User: The target is a rhodanese domain-containing protein from Archaea, and the binder is a nanobody. How does the starting design sit on it?
Target: MIKHWRATLKLLSSLGKSEEFEWSEITVDELFERVNSDQPPLLIDVRSPKEFNEGYGHLPNARSIPVLKIESHLEDLESFKEKEIVTMCPGGGLSLVAVDILEKAGFKDVKSLKGGTDLWHQSGYPTTIPNMDEGE
Starting nanobody: QVKLQQSGGGLVQPGGSLRLSCAASESLFGITVTGWYRQAPGNQRELVATIISEDLKDYADSVKGRFTISRDNAKNTVYLQMNNLEPGDTAVYYCNLKDYTRKRLVSDYWGQGTQVTVSS

The predicted pose of the binder on its target:
Amino acid sequence: MIKHWRATLKLLSSLGKSEEFEWSEITVDELFERVNSDQPPLLIDVRSPKEFNEGYGHLPNARSIPVLKIESHLEDLESFKEKEIVTMCPGGGLSLVAVDILEKAGFKDVKSLKGGTDLWHQSGYPTTIPNMDEGE
Amino acid sequence: QVKLQQSGGGLVQPGGSLRLSCAASESLFGITVTGWYRQAPGNQRELVATIISEDLKDYADSVKGRFTISRDNAKNTVYLQMNNLEPGDTAVYYCNLKDYTRKRLVSDYWGQGTQVTVSS
């Protein structure tokens, strides 16, 4: 019974799917575990610099690379082609554009944060704002 | 299937202006990334400008301050306003549309190309 069910599920999962465009996502709970690991992922926040620096801020250690500037930063990211990368935007939709760009450029392990930075913040996970002290 | 029809272009003197148009055959919804690329003879195709929304645009350094990308959702059309044109802007210009309306599929469409020639 179990063996027949697995074969049936594998067959059904291969039907009606596009093999070229399976999106990889990571949940906020999974990412929280990953950022606290021995080898945390590279975090790419694809929002505008204004969104990155204002409001609730951004995930600690995230890099600010707006989605439309990712292609111009590919050389800077070369050393991360084999590393775990997580892209994020407010709701998790726009960061899929970033996944597409990076995958086509040869990056091997790119995931989008499901629910985005909004869900991360709403879940009570830490964010940071650049220093707003004195004259900022 | 989305089809992209380009218009505009032509011959202009240095310092002149042109407006390129890229009309999509269907309404745009979801996350749609539209870009203008250009290719001069013997060169690689390069991204010139890109737009996701009126609040989310970017430009190549070589055209910043001279080119403006915009979108008219009612006409399903993206424009490239090119001001203060230089001979180095001479190229075939292509519009590209990527449609991210479903997580499992990215559809990629190209316009037919429009010649822009800047000559004194």

Reply: Everything said here about structure and binding is inferred by computation; none of it has been observed in an experiment. Numbering simply counts along each chain, not by an antibody scheme. In the model, the binder's Ile31, Val33, Thr50, Ile52 and Leu56 cover a greasy patch on the target: Leu68, Gly93, Leu94 and Val97. Beside it, the binder's Asp58 forms a salt bridge with the target's Lys69, though the binder's Lys64 places a like charge near that lysine. In CDR3, Tyr100 packs against the target's Trp23, Val97 and Asp100 and hydrogen-bonds to Asp100, while Val106 also rests on Trp23. This is the first baseline.

User: Take Thr50Leu + Lys103Ile + Leu105Asn, one change in CDR2 and two in CDR3. What happens?

Reply: The trio underperforms the baseline in silico. Leu50 still meets the target's Leu68, as Thr50 does. Ile103 packs on Leu96, where Lys103 only grazes Phe21, and position 105 has no steady contact either way. Meanwhile the unchanged Val106 loses Trp23, which may be part of the cost. The baseline stays.

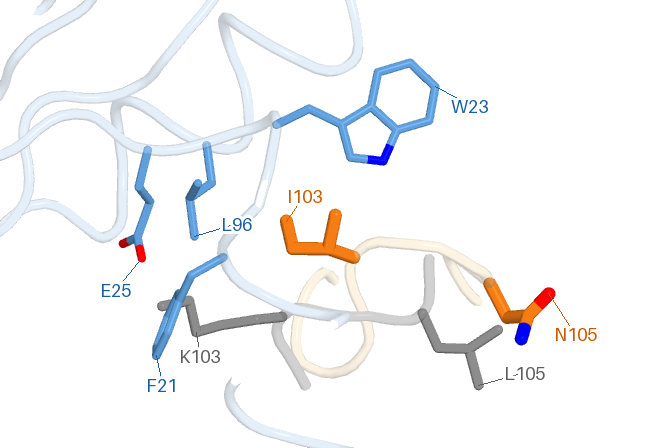
Lys103Ile and Leu105Asn near the target's Phe21, Trp23, Glu25 and Leu96, with old side chains in gray, new ones in orange and target residues in blue. In every panel, a dashed line is a polar contact in that particular model; the text goes by what most predictions agree on, which may be fewer bonds.

User: From that same baseline, how does Lys98Glu + Tyr100Asn do?

Reply: Predicted affinity falls sharply. Lys98 has no steady partner to lose, but Tyr100 touches Trp23, Val97 and Asp100. The model finds no trustworthy pose for the variant, so its new contacts are unknown. Asparagine is smaller and not aromatic, so it probably cannot replace tyrosine's packing. The two changes came together, and the blame can't be divided. The baseline stays.

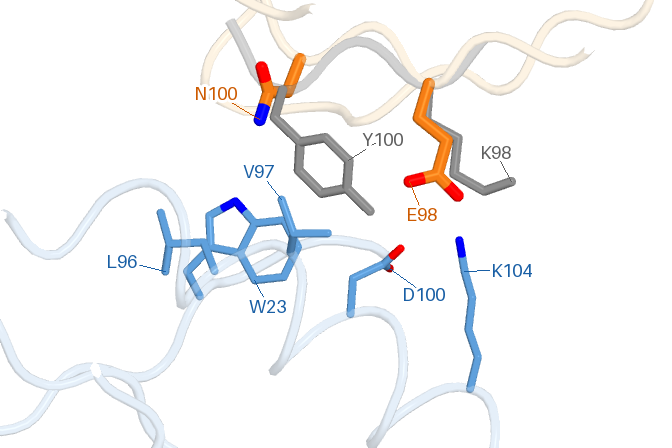
Lys98Glu and Tyr100Asn, laid onto the earlier design's pose, near the target's Trp23, Val97, Asp100 and Lys104.

User: What if position 100 stays aromatic: Thr50Leu + Tyr100Phe + Lys103Tyr?

Reply: This one is also predicted to bind worse, and again without a pose worth reading. Phenylalanine keeps the ring but lacks tyrosine's hydroxyl, so its side chain can't hydrogen-bond to the target's Asp100; that plausibly contributes. Leu50 and Tyr103 may matter too, and nothing separates the three. The baseline is unchanged.

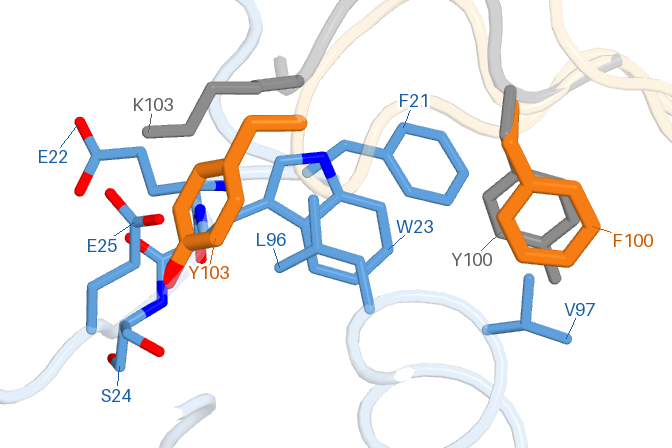
Tyr100Phe and Lys103Tyr, laid onto the earlier design's pose, near the target's Phe21, Trp23, Leu96 and Val97.

User: Now Asp58Ile + Val106Asp, which removes an acid from CDR2 and puts one in CDR3?

Reply: A predicted loss. In the baseline, Asp58 pairs with the target's Lys69 and touches Leu68, while Val106 packs on Trp23. The variant's own pose is too uncertain to interpret, but isoleucine has no charge to offer Lys69, which likely hurts. Aspartate at 106 may add to the cost. The baseline stays.

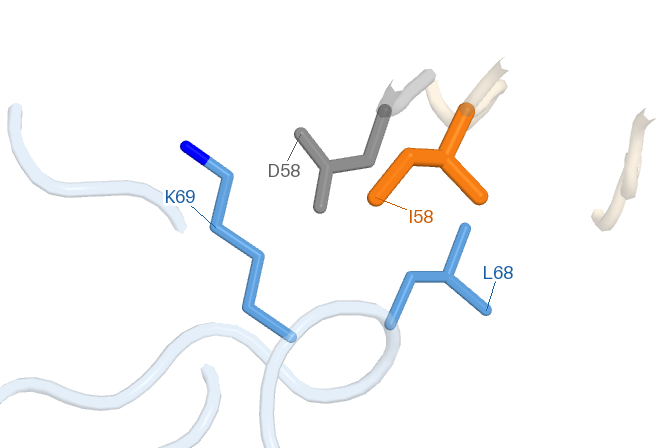
Asp58Ile near the target's Leu68 and Lys69.

User: And two methionines in CDR2, Thr50Met + Asp58Met?

Reply: The pair is predicted to bind far worse. Thr50 and Asp58 both touch the target's Leu68, and Asp58 also holds Lys69. Methionine is neutral, so that salt bridge cannot form, a likely factor in the drop. How much Thr50Met adds is unknown, and the model gives no reliable picture of the new contacts. The baseline stays.

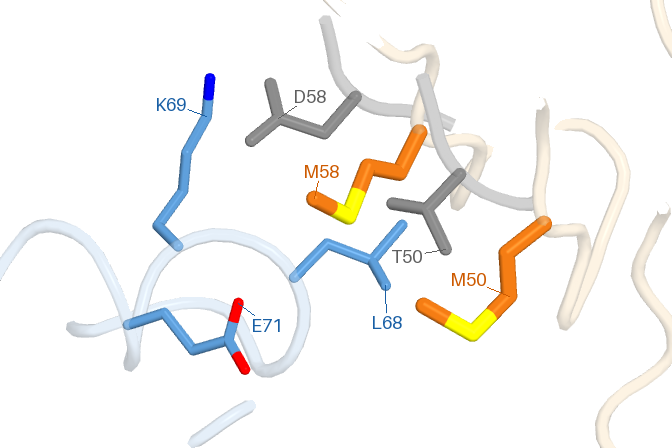
Thr50Met and Asp58Met near the target's Leu68, Lys69 and Glu71.

User: Try a single change in CDR3, Val106Pro. Does it matter?

Reply: Yes, predicted affinity rises. Pro106 still packs on the target's Trp23, as Val106 does, so a nonpolar contact is kept. Leu56, over in CDR2, also gains contact with Leu68. Why the swap helps isn't clear from so small a difference, but the change stands alone, so the predicted gain belongs to it. Pro106 joins the baseline.

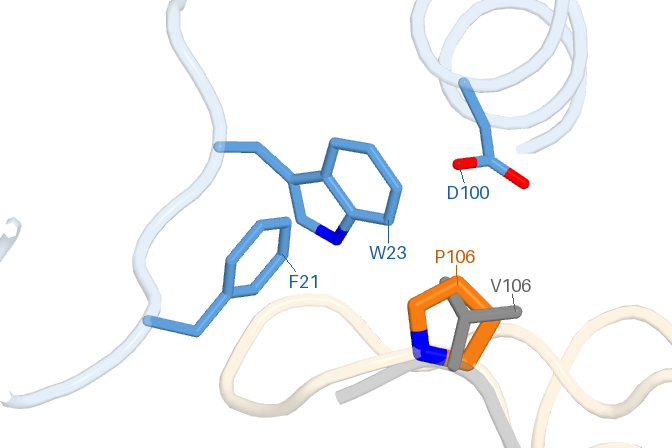
Val106Pro near the target's Phe21, Trp23 and Asp100.

User: With Pro106 in place, what does Lys57Tyr + Leu105Arg do?

Reply: The pair outperforms the baseline in silico, though the contacts don't say why. Tyr57 only brushes the target's Leu68, just as Lys57 does. Leu105 grazes Phe21, and Arg105 has no steady contact at all. Neither change can be credited alone. Both are carried forward, so the baseline now has Tyr57, Arg105 and Pro106.

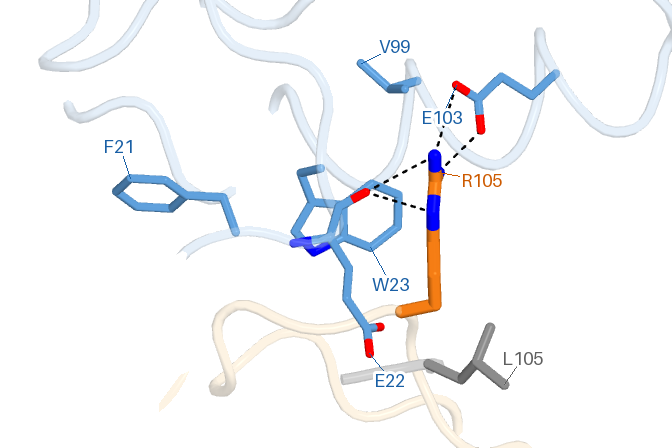
Leu105Arg near the target's Phe21, Glu22, Trp23 and Glu103.

User: Next, Ile31Val + Lys98Arg + Ser107Leu?

Reply: It comes out level with the baseline. Val31 keeps Ile31's packing on the target's Gly93 and Leu94, as a similar greasy side chain might. Arg98 gains a salt bridge with Asp100, where Lys98 has no steady contact, but it also sits near the like-charged Lys104. Position 107 touches nothing steadily before or after. With no predicted gain, none of the three is carried forward.

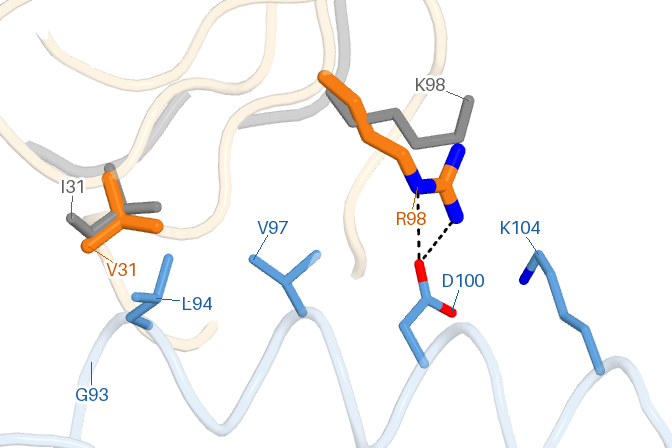
Ile31Val and Lys98Arg near the target's Gly93, Leu94, Asp100 and Lys104.

User: What about Tyr57Leu + Tyr100Phe + Arg105Tyr?

Reply: Predicted affinity decreases by a large margin. Phe100 still packs on the target's Val97 and Asp100 and picks up Leu96, but it loses Trp23 and the hydrogen bond to Asp100. The missing hydroxyl may again be part of the cost. Leu57 brushes Leu68 much as Tyr57 does, Tyr105 finds no steady contact, and Leu56 gains Val67. The three effects can't be separated, and the baseline stays.

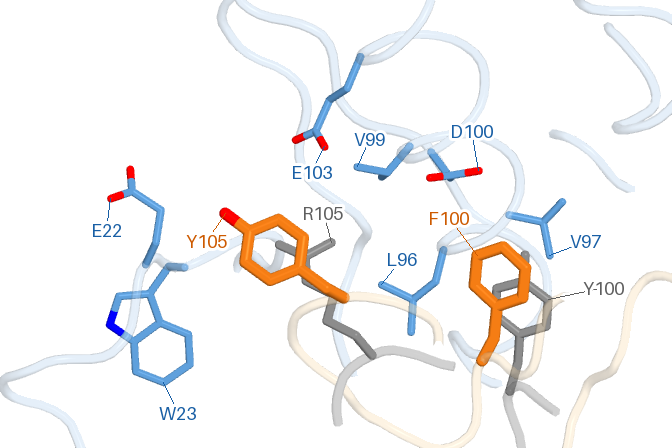
Tyr100Phe and Arg105Tyr near the target's Trp23, Leu96, Val97 and Asp100.

User: And Lys98Arg + Arg105Gly + Pro106Ala, all in CDR3?

Reply: This is predicted to bind far worse. Ala106 loses the packing on the target's Trp23 that Pro106 provides, perhaps because its side chain is smaller. Gly105 merely grazes Trp23, and Arg98 makes no steady contact this time. The binder's Arg104 does pack on Glu20, without rescuing the prediction. The shares of the loss remain unknown, and the baseline stays.

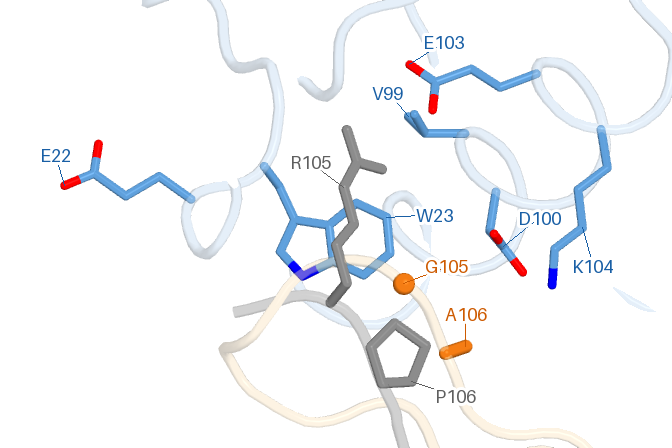
Arg105Gly and Pro106Ala near the target's Glu22, Trp23, Asp100 and Glu103.

User: Then Tyr57Thr + Lys98Arg + Asp99Asn?

Reply: Here there is a predicted gain. Arg98 forms a salt bridge with the target's Asp100, again close to Lys104. Thr57 brushes Leu68 as Tyr57 does, and position 99 has no steady contact before or after. The new charge pairing may help, but a similar one appeared in the round that came out level, so it can't simply take the credit. All three changes enter the baseline, alongside Arg105 and Pro106.

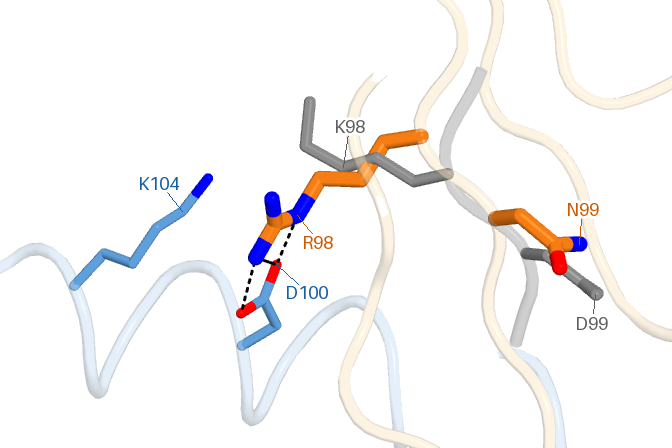
Lys98Arg and Asp99Asn near the target's Asp100 and Lys104.

User: On that baseline, what does Ile31Gly do by itself?

Reply: It underperforms in silico. Ile31 packs on the target's Gly93 and Leu94; Gly31 has no steady contact. Glycine has no side chain to cover that greasy surface, which probably explains the loss. Since nothing else changes, the result can be pinned on position 31. Ile31 stays in the baseline.

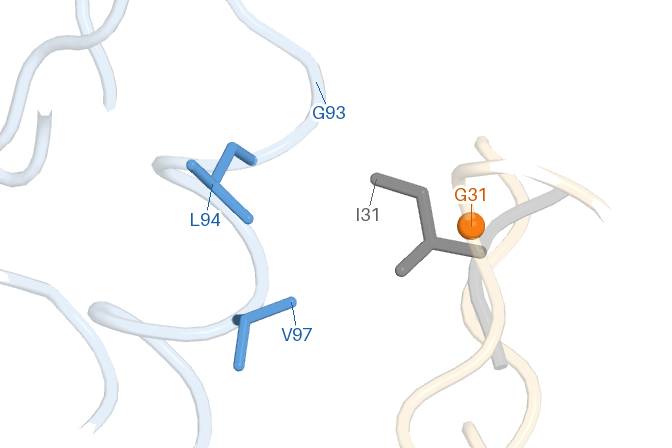
Ile31Gly near the target's Gly93, Leu94 and Val97.

User: Suppose position 31 gets a longer side chain instead: Ile31Met + Arg98Lys + Lys103Arg?

Reply: Predicted affinity falls. Met31 keeps the target's Leu94 but trades Gly93 for Val97. Lys98 has the same charge as Arg98, yet the salt bridge with Asp100 disappears, a plausible part of the loss. Arg103 grazes Phe21 just as Lys103 does. The round doesn't isolate any one change, and the baseline stays.

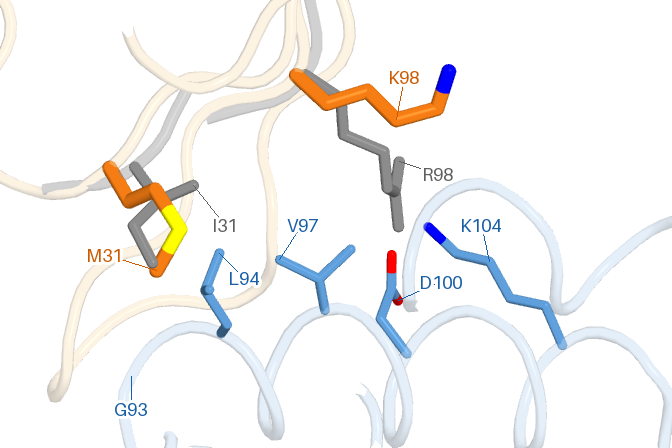
Ile31Met and Arg98Lys near the target's Gly93, Leu94, Val97 and Asp100.

User: How about two phenylalanines, Ile52Phe + Arg104Phe?

Reply: The double change is predicted to bind much worse. Ile52 packs on the target's Leu68 and Leu94, but Phe52 keeps only Leu94. Phe104 packs on Glu19 instead of brushing Phe21 and Trp23. The binder's Lys64 also moves away from Lys69, which removes a like-charge clash and so hardly explains a loss. Phenylalanine's extra bulk may suit position 52 poorly, though Arg104Phe could share the blame. The baseline stays.

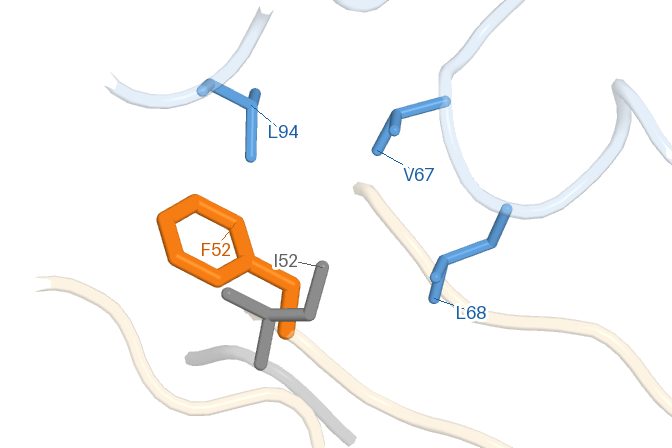
Ile52Phe near the target's Val67, Leu68 and Leu94.

User: And Ile52Phe again, now with Thr57Ala?

Reply: Another large predicted loss, even though Phe52 keeps both Leu68 and Leu94 and adds Val67. Ala57 still brushes Leu68, and Lys64 again leaves Lys69. The contact pattern therefore doesn't account for the drop. Phenylalanine's bulk remains a possible reason, but Thr57Ala came with it. Ile52 and Thr57 stay.

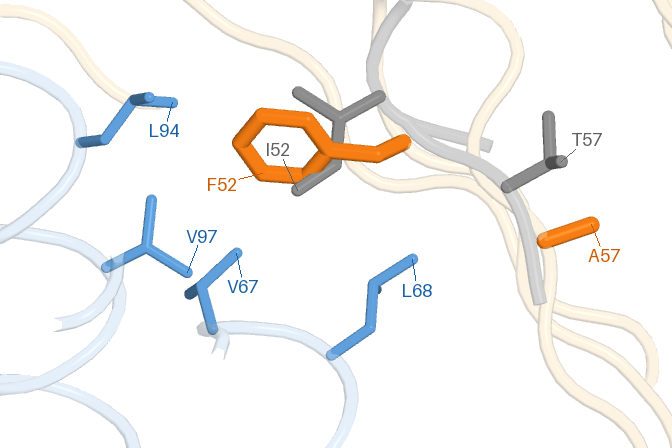
Ile52Phe and Thr57Ala near the target's Val67, Leu68, Leu94 and Val97.

User: What of Arg104Met + Arg105Tyr?

Reply: The pair is predicted to bind worse. Met104 brushes the target's Phe21 and Trp23 as Arg104 does, and Tyr105 packs on Phe21 as Arg105 does in this baseline. What goes missing is next door: the side chain of the binder's Arg102 loses its hydrogen bond to the backbone of Gly92. That may contribute, as may the removal of two positive charges. The baseline stays.

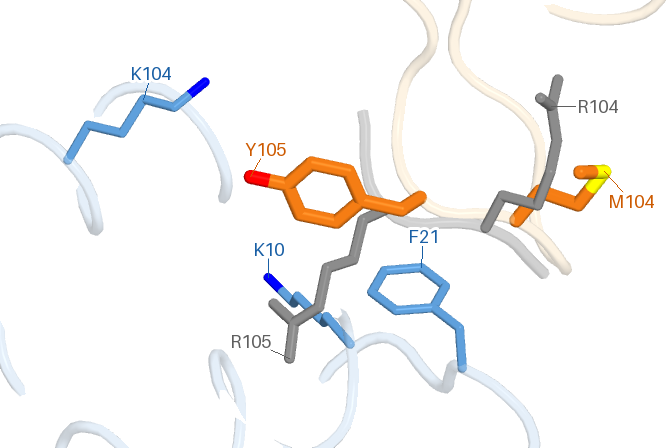
Arg104Met and Arg105Tyr near the target's Lys10, Phe21 and Lys104.

User: So which design stands at the end?

Reply: The baseline carrying Lys57Thr, Lys98Arg, Asp99Asn, Leu105Arg and Val106Pro. It is predicted to bind far better than the starting design, with a confident modelled interface.
Final nanobody: QVKLQQSGGGLVQPGGSLRLSCAASESLFGITVTGWYRQAPGNQRELVATIISEDLTDYADSVKGRFTISRDNAKNTVYLQMNNLEPGDTAVYYCNLRNYTRKRRPSDYWGQGTQVTVSS

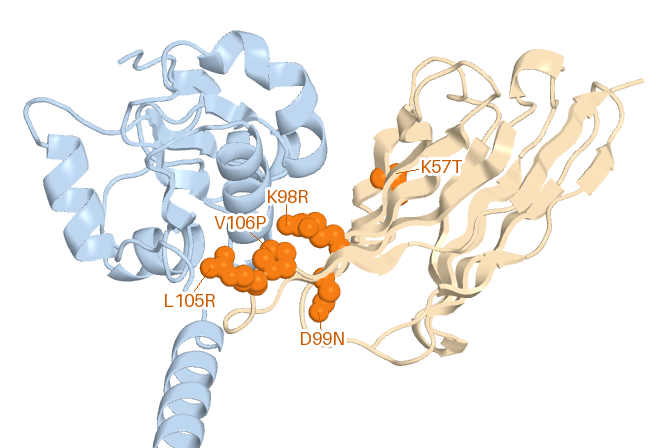
The whole final complex, with the target in pale blue, the binder in pale orange and the side chains that differ from the start as orange spheres.

User: What does this target want from a binder?

Reply: The predictions favor a greasy centre with well-placed polar and charged groups around it. Ile31, Val33, Ile52 and Leu56 cover the target's Leu68, Gly93, Leu94 and Val97, with Thr50 also on Leu68. At 31, a branched greasy side chain looks best: valine holds the contacts, while glycine alone costs predicted affinity. Avoid phenylalanine at 52, which sits in two large predicted losses, though never alone.

At the edges, keep an acid at 58 for Lys69; both neutral replacements came in losing pairs. Keep tyrosine at 100, where ring and hydroxyl together serve Trp23, Val97 and Asp100; asparagine and phenylalanine appear only in losing combinations. Arginine at 98 can reach Asp100, but its benefit is unsettled. Arg102 pairs with Glu25 and hydrogen-bonds to Gly92's backbone, so it is worth preserving, though it was never varied.

Proline at 106, against Trp23, is the clearest single improvement predicted. Arginine at 105 belongs to the best design, and its replacements came only in losing combinations, so keeping it is sensible but its own effect is unproven.